# Editing an antibody Fv against tail protein X

Target, bacterial tail protein X: MTQAYLEHITKPGERWDLIAYRYYGNAKLLHHILKANPNMLCNPDRPVPLILEPGITLRIPVLEQAQIEAVRLPPWKQGAT

Starting antibody Fv: VH: QVQLVQSGAEVKKPGSSVKVSCKASGGTFSLFAISWVRQAPGQGLEWMGWIFIVDDTPNYAQKFQGRVIITADESSNTAYMELNSLKSEDTAVYYCAKNPYTQLPDGDVMYSLYFDIWGQGTMVTVSS VL: DIVLTQTPLSLPVSLGDQASISCRSSQSLEQFFDDDQLHWYLQKPGQSPKLLIYKVSNRASGVPDRFSGSGSGTDFTLKISRVEAEDLGVYFCSQFPNIQSRTFGAGTKLELK

Computed backbone of the complex, before any changes:
């Protein structure tokens, strides 16, 4: 199945959580970006580094609108479905 | 060369709906990302939403959520924008536009975040 | 929400003049390490918009080198070194704040004195 991504080229000092916030409005969605860029997860025994090398081309997954909007709800509304 | 050709001008009454088409020629339509942008007379540009054809996934601007439906028909190489519950403030020229893209070695598609090709525009007039 | 403020809104020129158009963002995308998503479009009279400059400073295919873009943070500038008749029209800057939004400036009309 063909997957759609937005292009992102990293700059010095970028963080995974801030990139997720930039594209989705929610830092908690960073795991979608990590999964789409598996070369960045070369050691499972380490914490994922929050700060990225510059000049890296990342694949930013296009998420469904419901996925983005659900996580922006107040906590008491996020579990209603 | 990719071209986007839109349907003709429409005159609508308040409360009705309009469906504007955007037919692509050239390129590979199934890989396109298509946005809709409108321009009220004498005003600037307002983005309404987009659709990624590869997975039939639309995203809408908050202002239009609930009133706009963006779809695509791969068999006719045509994208559509439907705007419901029309008001006089919806009088505008409606444009479709596409993003550039690159096919990756694994067959996936990576999109740039600007518009390289625009349709000619469709005037929609909402009046009593 | 991000607001893009263009100045001036109207820029009267003579052919051969230099022209400079400013676009100011209400928020810096630099705080997200991505201030390079500022683009410029030209809408000539009676036409649809067309891409002029992408990612701050890159000219689109077919755009003459008299056009240049610069800037970072919240402040961006489009310059035309020598205005020609074909350059007349409305210039829009645009940013991509997130996957569910795109913002355009109000436009700068480049017109003859």
């Amino acid at each position: 199945m063909t997957q759609a991504y937005l292009e992102h080229i990293t700059k010095p000092g970028e963080r995974w959580d801030l990139i997720a916030y930039r594209y989705y409005g929610n830092a908690k969605l960073l795991h979608h970006i990590l999964k789409a860029n598996p070369n960045m997860l070369c050691n499972p025994d380490r914490p994922v580094p929050l700060i990225l090398e510059p000049g890296i081309t990342l694949r930013i997954p296009v998420l469904e609108q419901a996925q983005i909007e659900a996580v922006r709800l107040p906590p008491w509304k996020q579990g209603a479905t | 060369q990719v071209q986007l050709v839109q349907s003709g001008a429409e005159v609508k009454k308040p409360g009705s709906s309009v469906k504007v088409s955007c037919k692509a020629s050239g390129g590979t339509f199934s890989l396109f990302a298509i946005s809709w942008v409108r321009q009220a007379p004498g005003q600037g540009l307002e983005w309404m939403g987009w659709i990624f054809i590869v997975d039939d996934t639309p995203n809408y601007a908050q202002k239009f959520q609930g009133r706009v439906i963006i779809t695509a028909d791969e068999s006719s190489n045509t994208a559509y924008m439907e705007l419901n519950s029309l008001k006089s403030e919806d009088t505008a020229v409606y444009y479709c536009a596409k993003n550039p893209y690159t096919q990756l070695p694994d067959g996936d598609v990576m999109y740039s975040l600007y518009f390289d090709i625009w349709g000619q525009g469709t005037m929609v007039t909402v009046s009593s | 929400d991000i607001v893009l403020t263009q100045t001036p809104l109207s820029l009267p020129v003579s052919l051969g003049d230099q022209a400079s158009i400013s676009c100011r963002s209400s928020q810096s995308l630099e705080q997200f390490f991505d201030d390079d998503q500022l683009h410029w479009y030209l809408q000539k009279p009676g036409q649809s918009p067309k891409l002029l400059i992408y990612k701050v400073s890159n000219r689109a295919s077919g755009v003459p080198d008299r056009f240049s873009g610069s800037g970072s943070g919240t402040d961006f500038t489009l310059k035309i070194s020598r205005v020609e008749a074909e350059d007349l029209g409305v210039y829009f800057c645009s940013q991509f704040p997130n996957i569910q939004s795109r913002t355009f400036g109000a436009g700068t009309k480049l017109e003859l004195k």

At the starting site, CDR-H3 pairs backbone to backbone with the target strand from Gln3 to Glu7, while CDR-H2 covers target Ala4, Leu6 and Val62. CDR-L3 meets the target helix at Arg22 and Tyr23.

The structures and rankings here are all computed, and no affinity is measured. Numbering is sequential along each chain. Each design is built on, and compared with, the best so far, called the reference.

## CDR-L3 and the patch around target Leu6

Light-chain P97L ranks higher than the start and becomes the reference. The backbone hydrogen bond from this position to target Arg22 persists, so contacts do not explain the gain. Removing proline's ring may let CDR-L3 settle more comfortably.

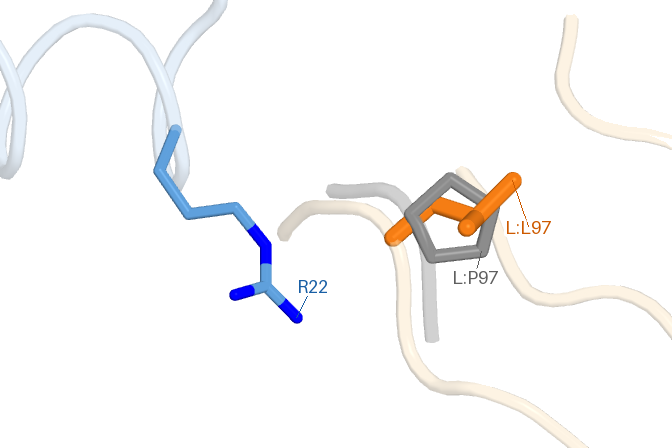
Light-chain P97L beside target Arg22, with the old side chain gray, the new one orange and the target blue. The close-ups each come from a single predicted structure, whose polar contacts are dashed; the text counts only contacts that most of the models share.

Heavy-chain L113M ranks about level and is not kept. Methionine rests against target Leu6 as leucine does, suggesting that either medium-sized nonpolar side chain suits this CDR-H3 position.

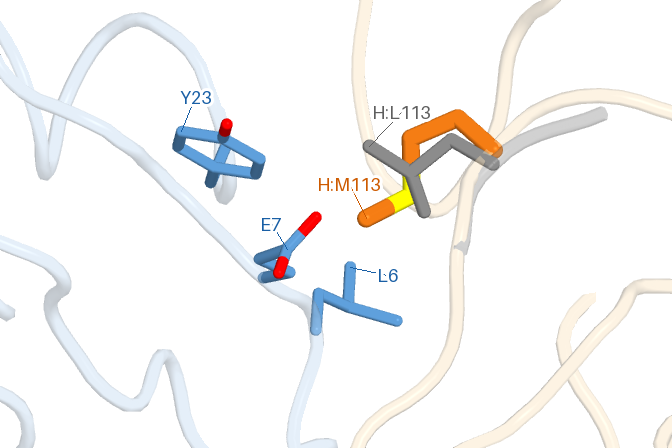
Heavy-chain L113M with target Leu6, Glu7 and Tyr23.

With heavy-chain F52G, the ranking hardly moves and the reference stays. Glycine gives up the CDR-H2 ring's contacts with target Ala4, Leu6 and Val62. Other residues may compensate: heavy-chain Trp50, Val54 and Tyr111 now reach target Val62, Gln3 and Leu6, respectively.

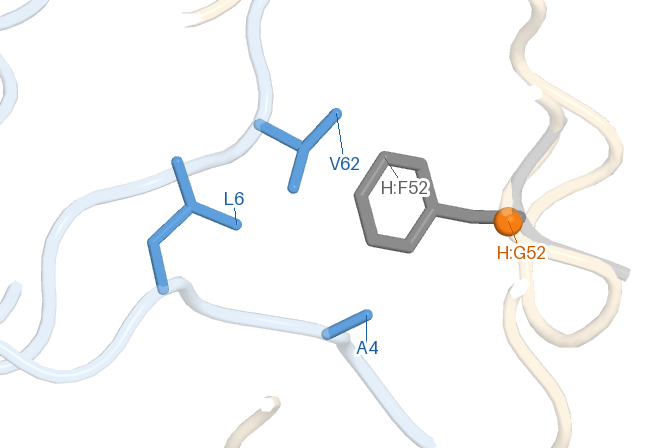
Heavy-chain F52G with target Ala4, Leu6 and Val62.

## The target's first strand and neighboring helix

Heavy-chain N59S + light-chain D34Y+F96Y is a poorer predicted binder. Heavy-chain Ser59 lacks asparagine's hydrogen bond to the target Leu63 backbone. Light-chain Tyr34 gains contact with target His8 and Arg22, while light-chain Tyr96 engages target Arg22 and Tyr23 as before. The salt bridge from heavy-chain Asp108 to target Arg59 also disappears. The polar losses may matter, but no edit is isolated.

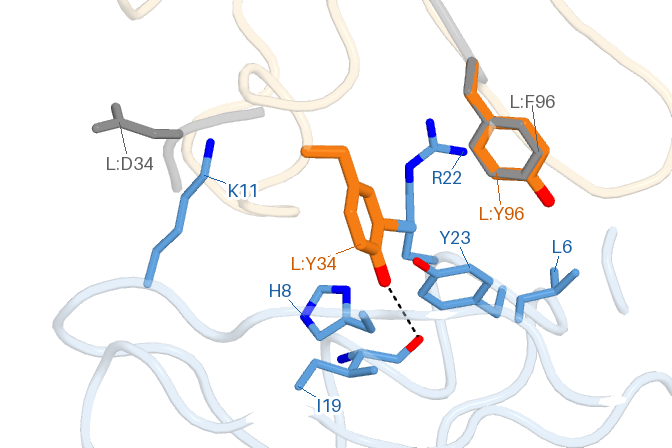
Light-chain D34Y+F96Y near target His8, Arg22 and Tyr23, with the old binder overlaid on the new pose.

Heavy-chain G107T+L113F + light-chain F33I ranks far lower. Heavy-chain residue 107 still only grazes target Thr2, and light-chain residue 33 has no lasting contact in either model. Heavy-chain Phe113 extends beyond target Leu6 to Glu7 and Tyr23, and light-chain Gln100 loses its hydrogen bond to target Arg72. Crowding by the ring or lost glycine flexibility could be responsible.

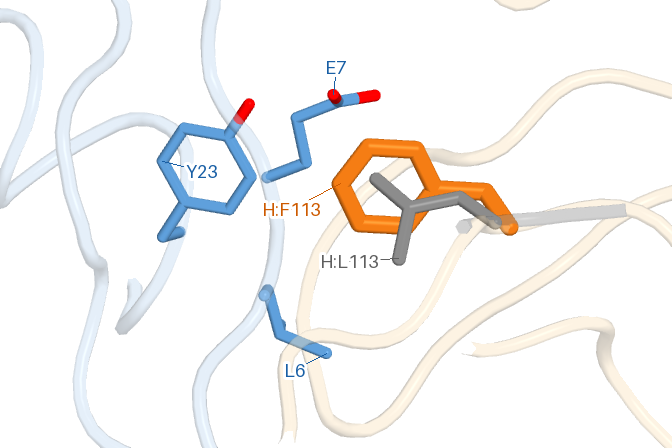
Heavy-chain L113F with target Leu6, Glu7 and Tyr23.

Heavy-chain M110I performs much like the reference and is set aside. Methionine spans target Glu7, Thr57 and Arg59, whereas the shorter isoleucine reaches only Glu7. The extra reach appears dispensable.

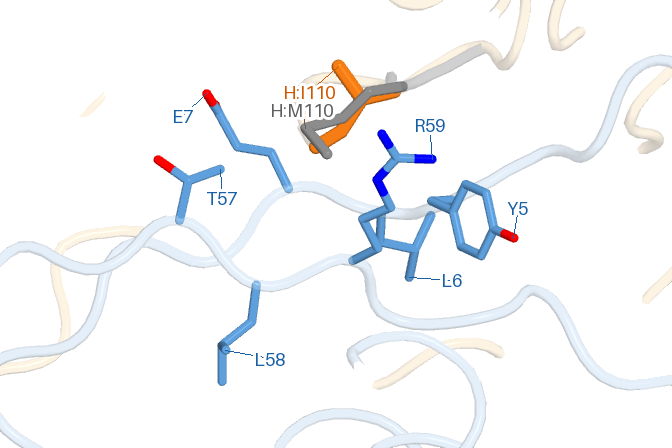
Heavy-chain M110I with target Glu7, Thr57 and Arg59.

## The charges at target Glu7, Lys11 and Arg59

Light-chain D36Y+K55I+N98K underperforms in silico. Light-chain Tyr36 still touches target Lys11 but cannot form aspartate's salt bridge, and light-chain Ile55 gives up lysine's bridge to target Glu7. Light-chain residue 98 stays against target Tyr23. Lost charge pairing is a plausible cause, though the edits cannot be separated.

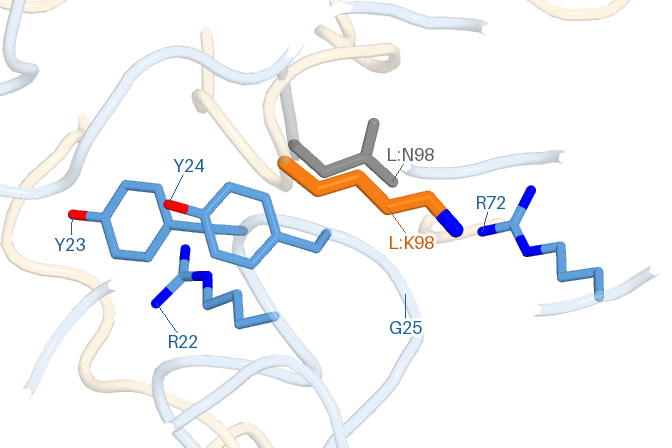
Light-chain N98K with target Arg22, Tyr23 and Arg72.

Heavy-chain D108W ranks lower. Tryptophan still lies against target Gln3 and Tyr5, but loses aspartate's hydrogen bond to the Gln3 backbone and its salt bridge with target Arg59. Contacts with target Thr57 and Arg72 also lapse elsewhere. Bulk seems a poor substitute for a well-placed carboxylate.

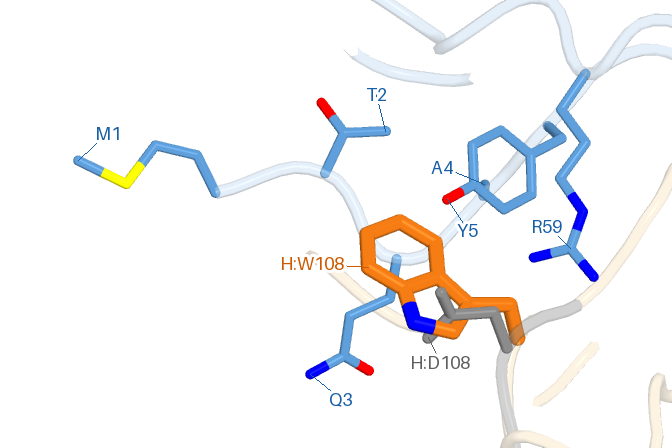
Heavy-chain D108W with target Gln3, Tyr5 and Arg59.

Light-chain F33L+D35Y+D36Y gives a poorer predicted binder. In CDR-L1, residue 33 remains disengaged, Tyr35 reaches target Lys11, and Tyr36 touches target Ile9 and Lys11 without the former salt bridge. Both designs containing D36Y rank lower, suggesting that target Lys11 prefers an acidic partner, although neither tests that edit alone.

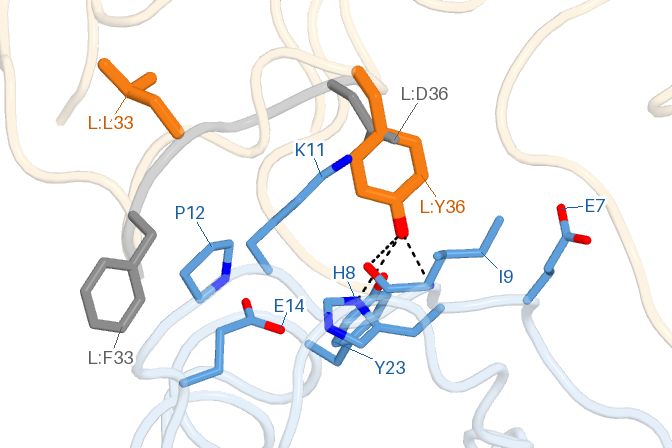
Light-chain F33L+D36Y with target Ile9, Lys11 and Glu14.

## Light-chain loops near target Arg22 and Tyr23

Light-chain N98T outperforms the reference in silico and is carried forward. Both side chains lie against target Tyr23, so the contacts offer no explanation. Threonine's compact, branched shape may suit this part of CDR-L3.

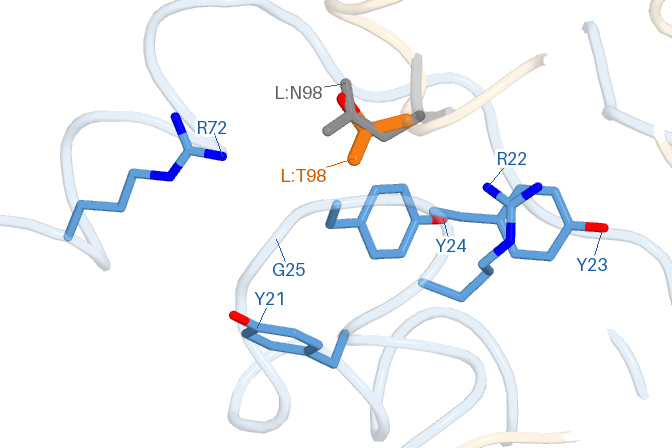
Light-chain N98T with target Arg22, Tyr23 and Tyr24.

Light-chain E30L leaves the ranking essentially unchanged and is not adopted. Neither side chain holds a contact with the target. Neighboring light-chain Leu29 now meets target Arg22, without evident benefit.

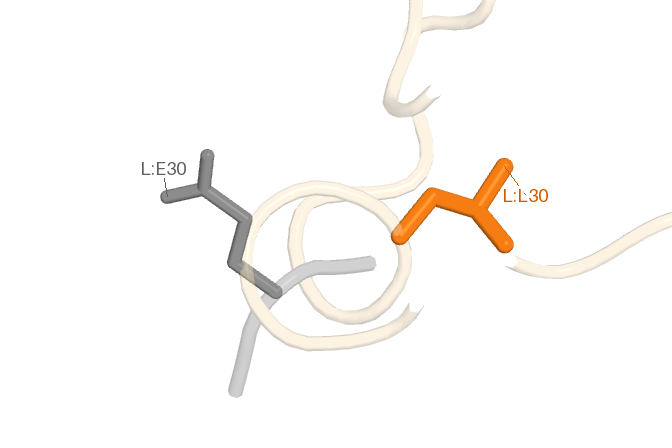
Light-chain E30L, with the old binder overlaid on the new pose and no target residue close enough to draw.

## The target segment from Leu63 to Arg72

Heavy-chain P58R+N59M + light-chain Q100N is a better predicted binder and becomes the reference. Heavy-chain Met59 trades a hydrogen bond to the target Leu63 backbone for broad contact with target Leu63, Glu64, Gln65 and Ile68. Heavy-chain residue 58 still just brushes target Gln65, as now does light-chain Asn100, which loses glutamine's contacts with target Ile68 and Arg72. Methionine's long, flexible side chain may drive the gain, but the result belongs to the edits together.

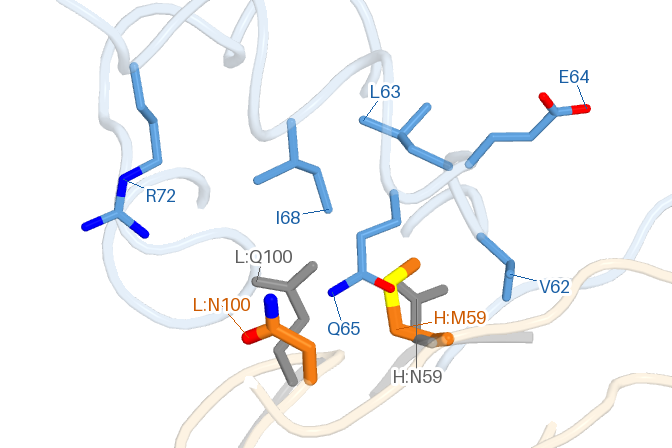
Heavy-chain N59M + light-chain Q100N with target Leu63, Glu64, Gln65, Ile68 and Arg72.

## The CDR-H3 strand pairing

Heavy-chain Y111W ranks far lower. Tryptophan keeps the contact with target Ala4 and the backbone hydrogen bonds to target Tyr5 and Glu7. Heavy-chain Phe52 loses touch with target Ala4, but F52G tolerates that loss. The contacts leave the large drop unexplained; the bigger ring may fit poorly.

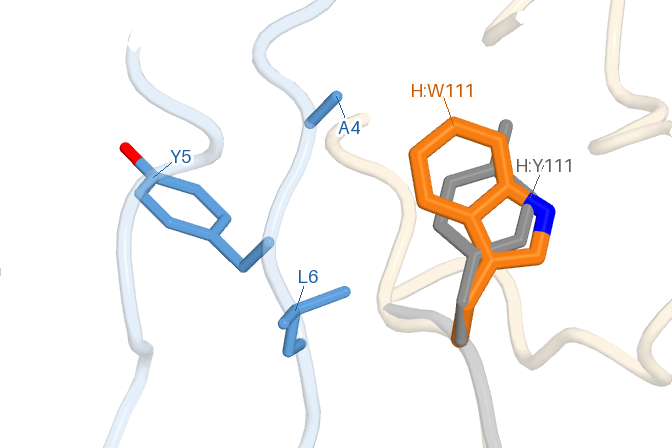
Heavy-chain Y111W with target Ala4, Tyr5 and Leu6.

Heavy-chain V109R underperforms in silico. Backbone pairing with target Gln3 and Tyr5 survives, so no lost contact accounts for this. Valine's branched side chain favors an extended strand and may support the pairing better than arginine.

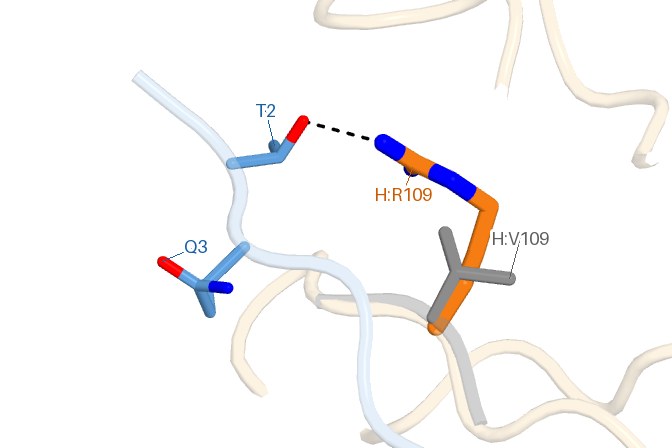
Heavy-chain V109R with target Thr2 and Gln3.

## Aromatic positions and the interface rim

Light-chain F33I ranks on a par with the reference, which stays. In this reference the ring touches target Glu14 and Ile19, whereas isoleucine only skims target Arg22. Light-chain Phe32 also loses contact with target Tyr21 and Arg22. This tolerance suggests that the heavy-chain edits explain the earlier drop when F33I accompanies G107T+L113F, although the background differs.

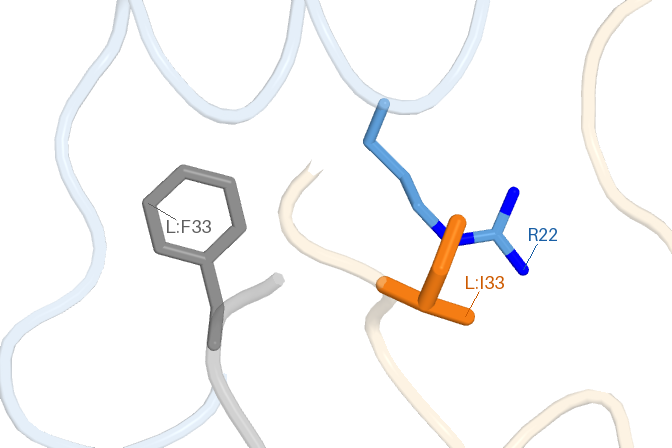
Light-chain F33I near target Arg22, with the old binder overlaid on the new pose.

Heavy-chain Y111F is a comparable predicted binder and is not carried forward. Contact with target Ala4 and backbone pairing with target Tyr5 and Glu7 remain. Taken with Y111W, this suggests that ring size matters more than the hydroxyl.

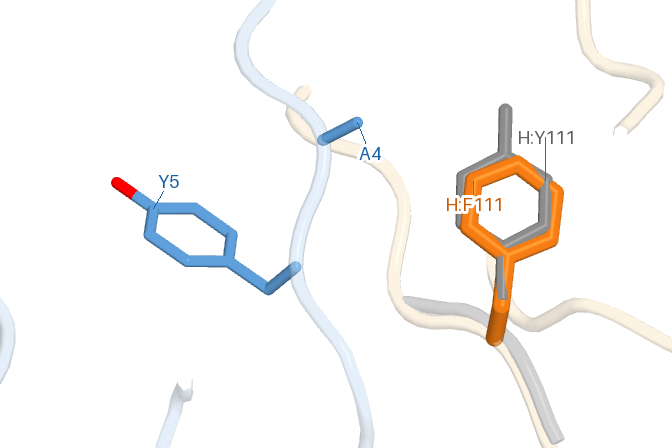
Heavy-chain Y111F with target Ala4 and Tyr5.

For light-chain N100D, the ranking is about the same, so asparagine stays. Aspartate turns a glancing contact with target Gln65 into a hydrogen bond and forms a salt bridge with target Arg72. It also sits near target Glu69, where repulsion may offset those gains.

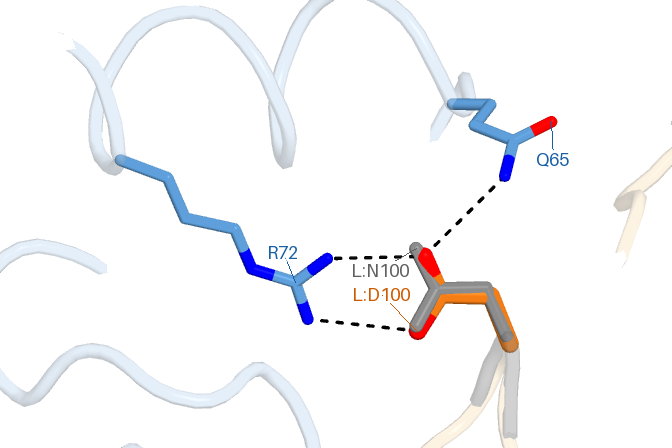
Light-chain N100D with target Gln65 and Arg72.

Heavy-chain T57K + light-chain F33I+L97A roughly matches the reference in silico and is not kept. Heavy-chain Lys57 retains contact with target Val62 and Glu64 and adds a hydrogen bond to the Val62 backbone. Light-chain Ile33 loses target Glu14 and Ile19, while light-chain Ala97 preserves the backbone bond to target Arg22. This fits the idea that P97L helps by removing proline, though opposing effects could cancel here.

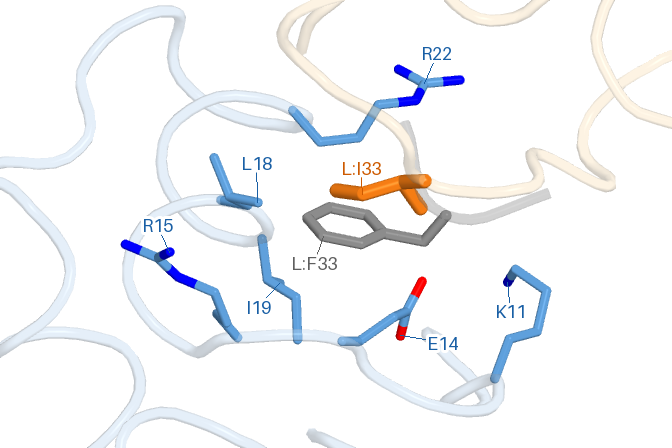
Light-chain F33I with target Glu14, Ile19 and Arg22.

## The whole interface

The best design carries heavy-chain P58R+N59M + light-chain P97L+N98T+Q100N. It ranks far higher than the start, and its interface is predicted with confidence.

Final sequence: VH: QVQLVQSGAEVKKPGSSVKVSCKASGGTFSLFAISWVRQAPGQGLEWMGWIFIVDDTRMYAQKFQGRVIITADESSNTAYMELNSLKSEDTAVYYCAKNPYTQLPDGDVMYSLYFDIWGQGTMVTVSS VL: DIVLTQTPLSLPVSLGDQASISCRSSQSLEQFFDDDQLHWYLQKPGQSPKLLIYKVSNRASGVPDRFSGSGSGTDFTLKISRVEAEDLGVYFCSQFLTINSRTFGAGTKLELK

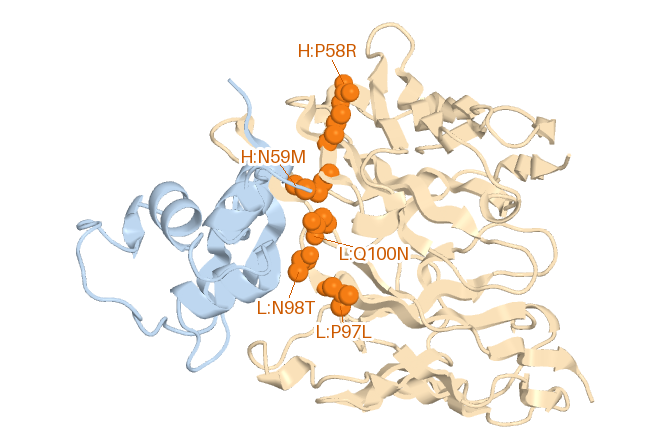
The final complex, with the target pale blue, the binder pale orange and side chains that differ from the start as orange spheres.

The predictions favor a CDR-H3 paired with the target's first strand, with valine at heavy-chain 109, tyrosine or phenylalanine at 111, and leucine or methionine at 113. They also favor keeping complementary charges: heavy-chain Asp108 for target Arg59 and, less certainly, light-chain Asp36 and Lys55 for target Lys11 and Glu7.

Against target Arg22 and Tyr23, the preferred CDR-L3 keeps its backbone hydrogen bonds, with leucine or perhaps alanine at light-chain 97 and threonine at 98. Along target Leu63 to Ile68, heavy-chain Met59 is favored together with its companion edits.

The models argue against tryptophan at heavy-chain 108 or 111, arginine at 109, and trading salt bridges for bulk. Heavy-chain 52 and 110 and light-chain 30, 33 and 100 appear more forgiving.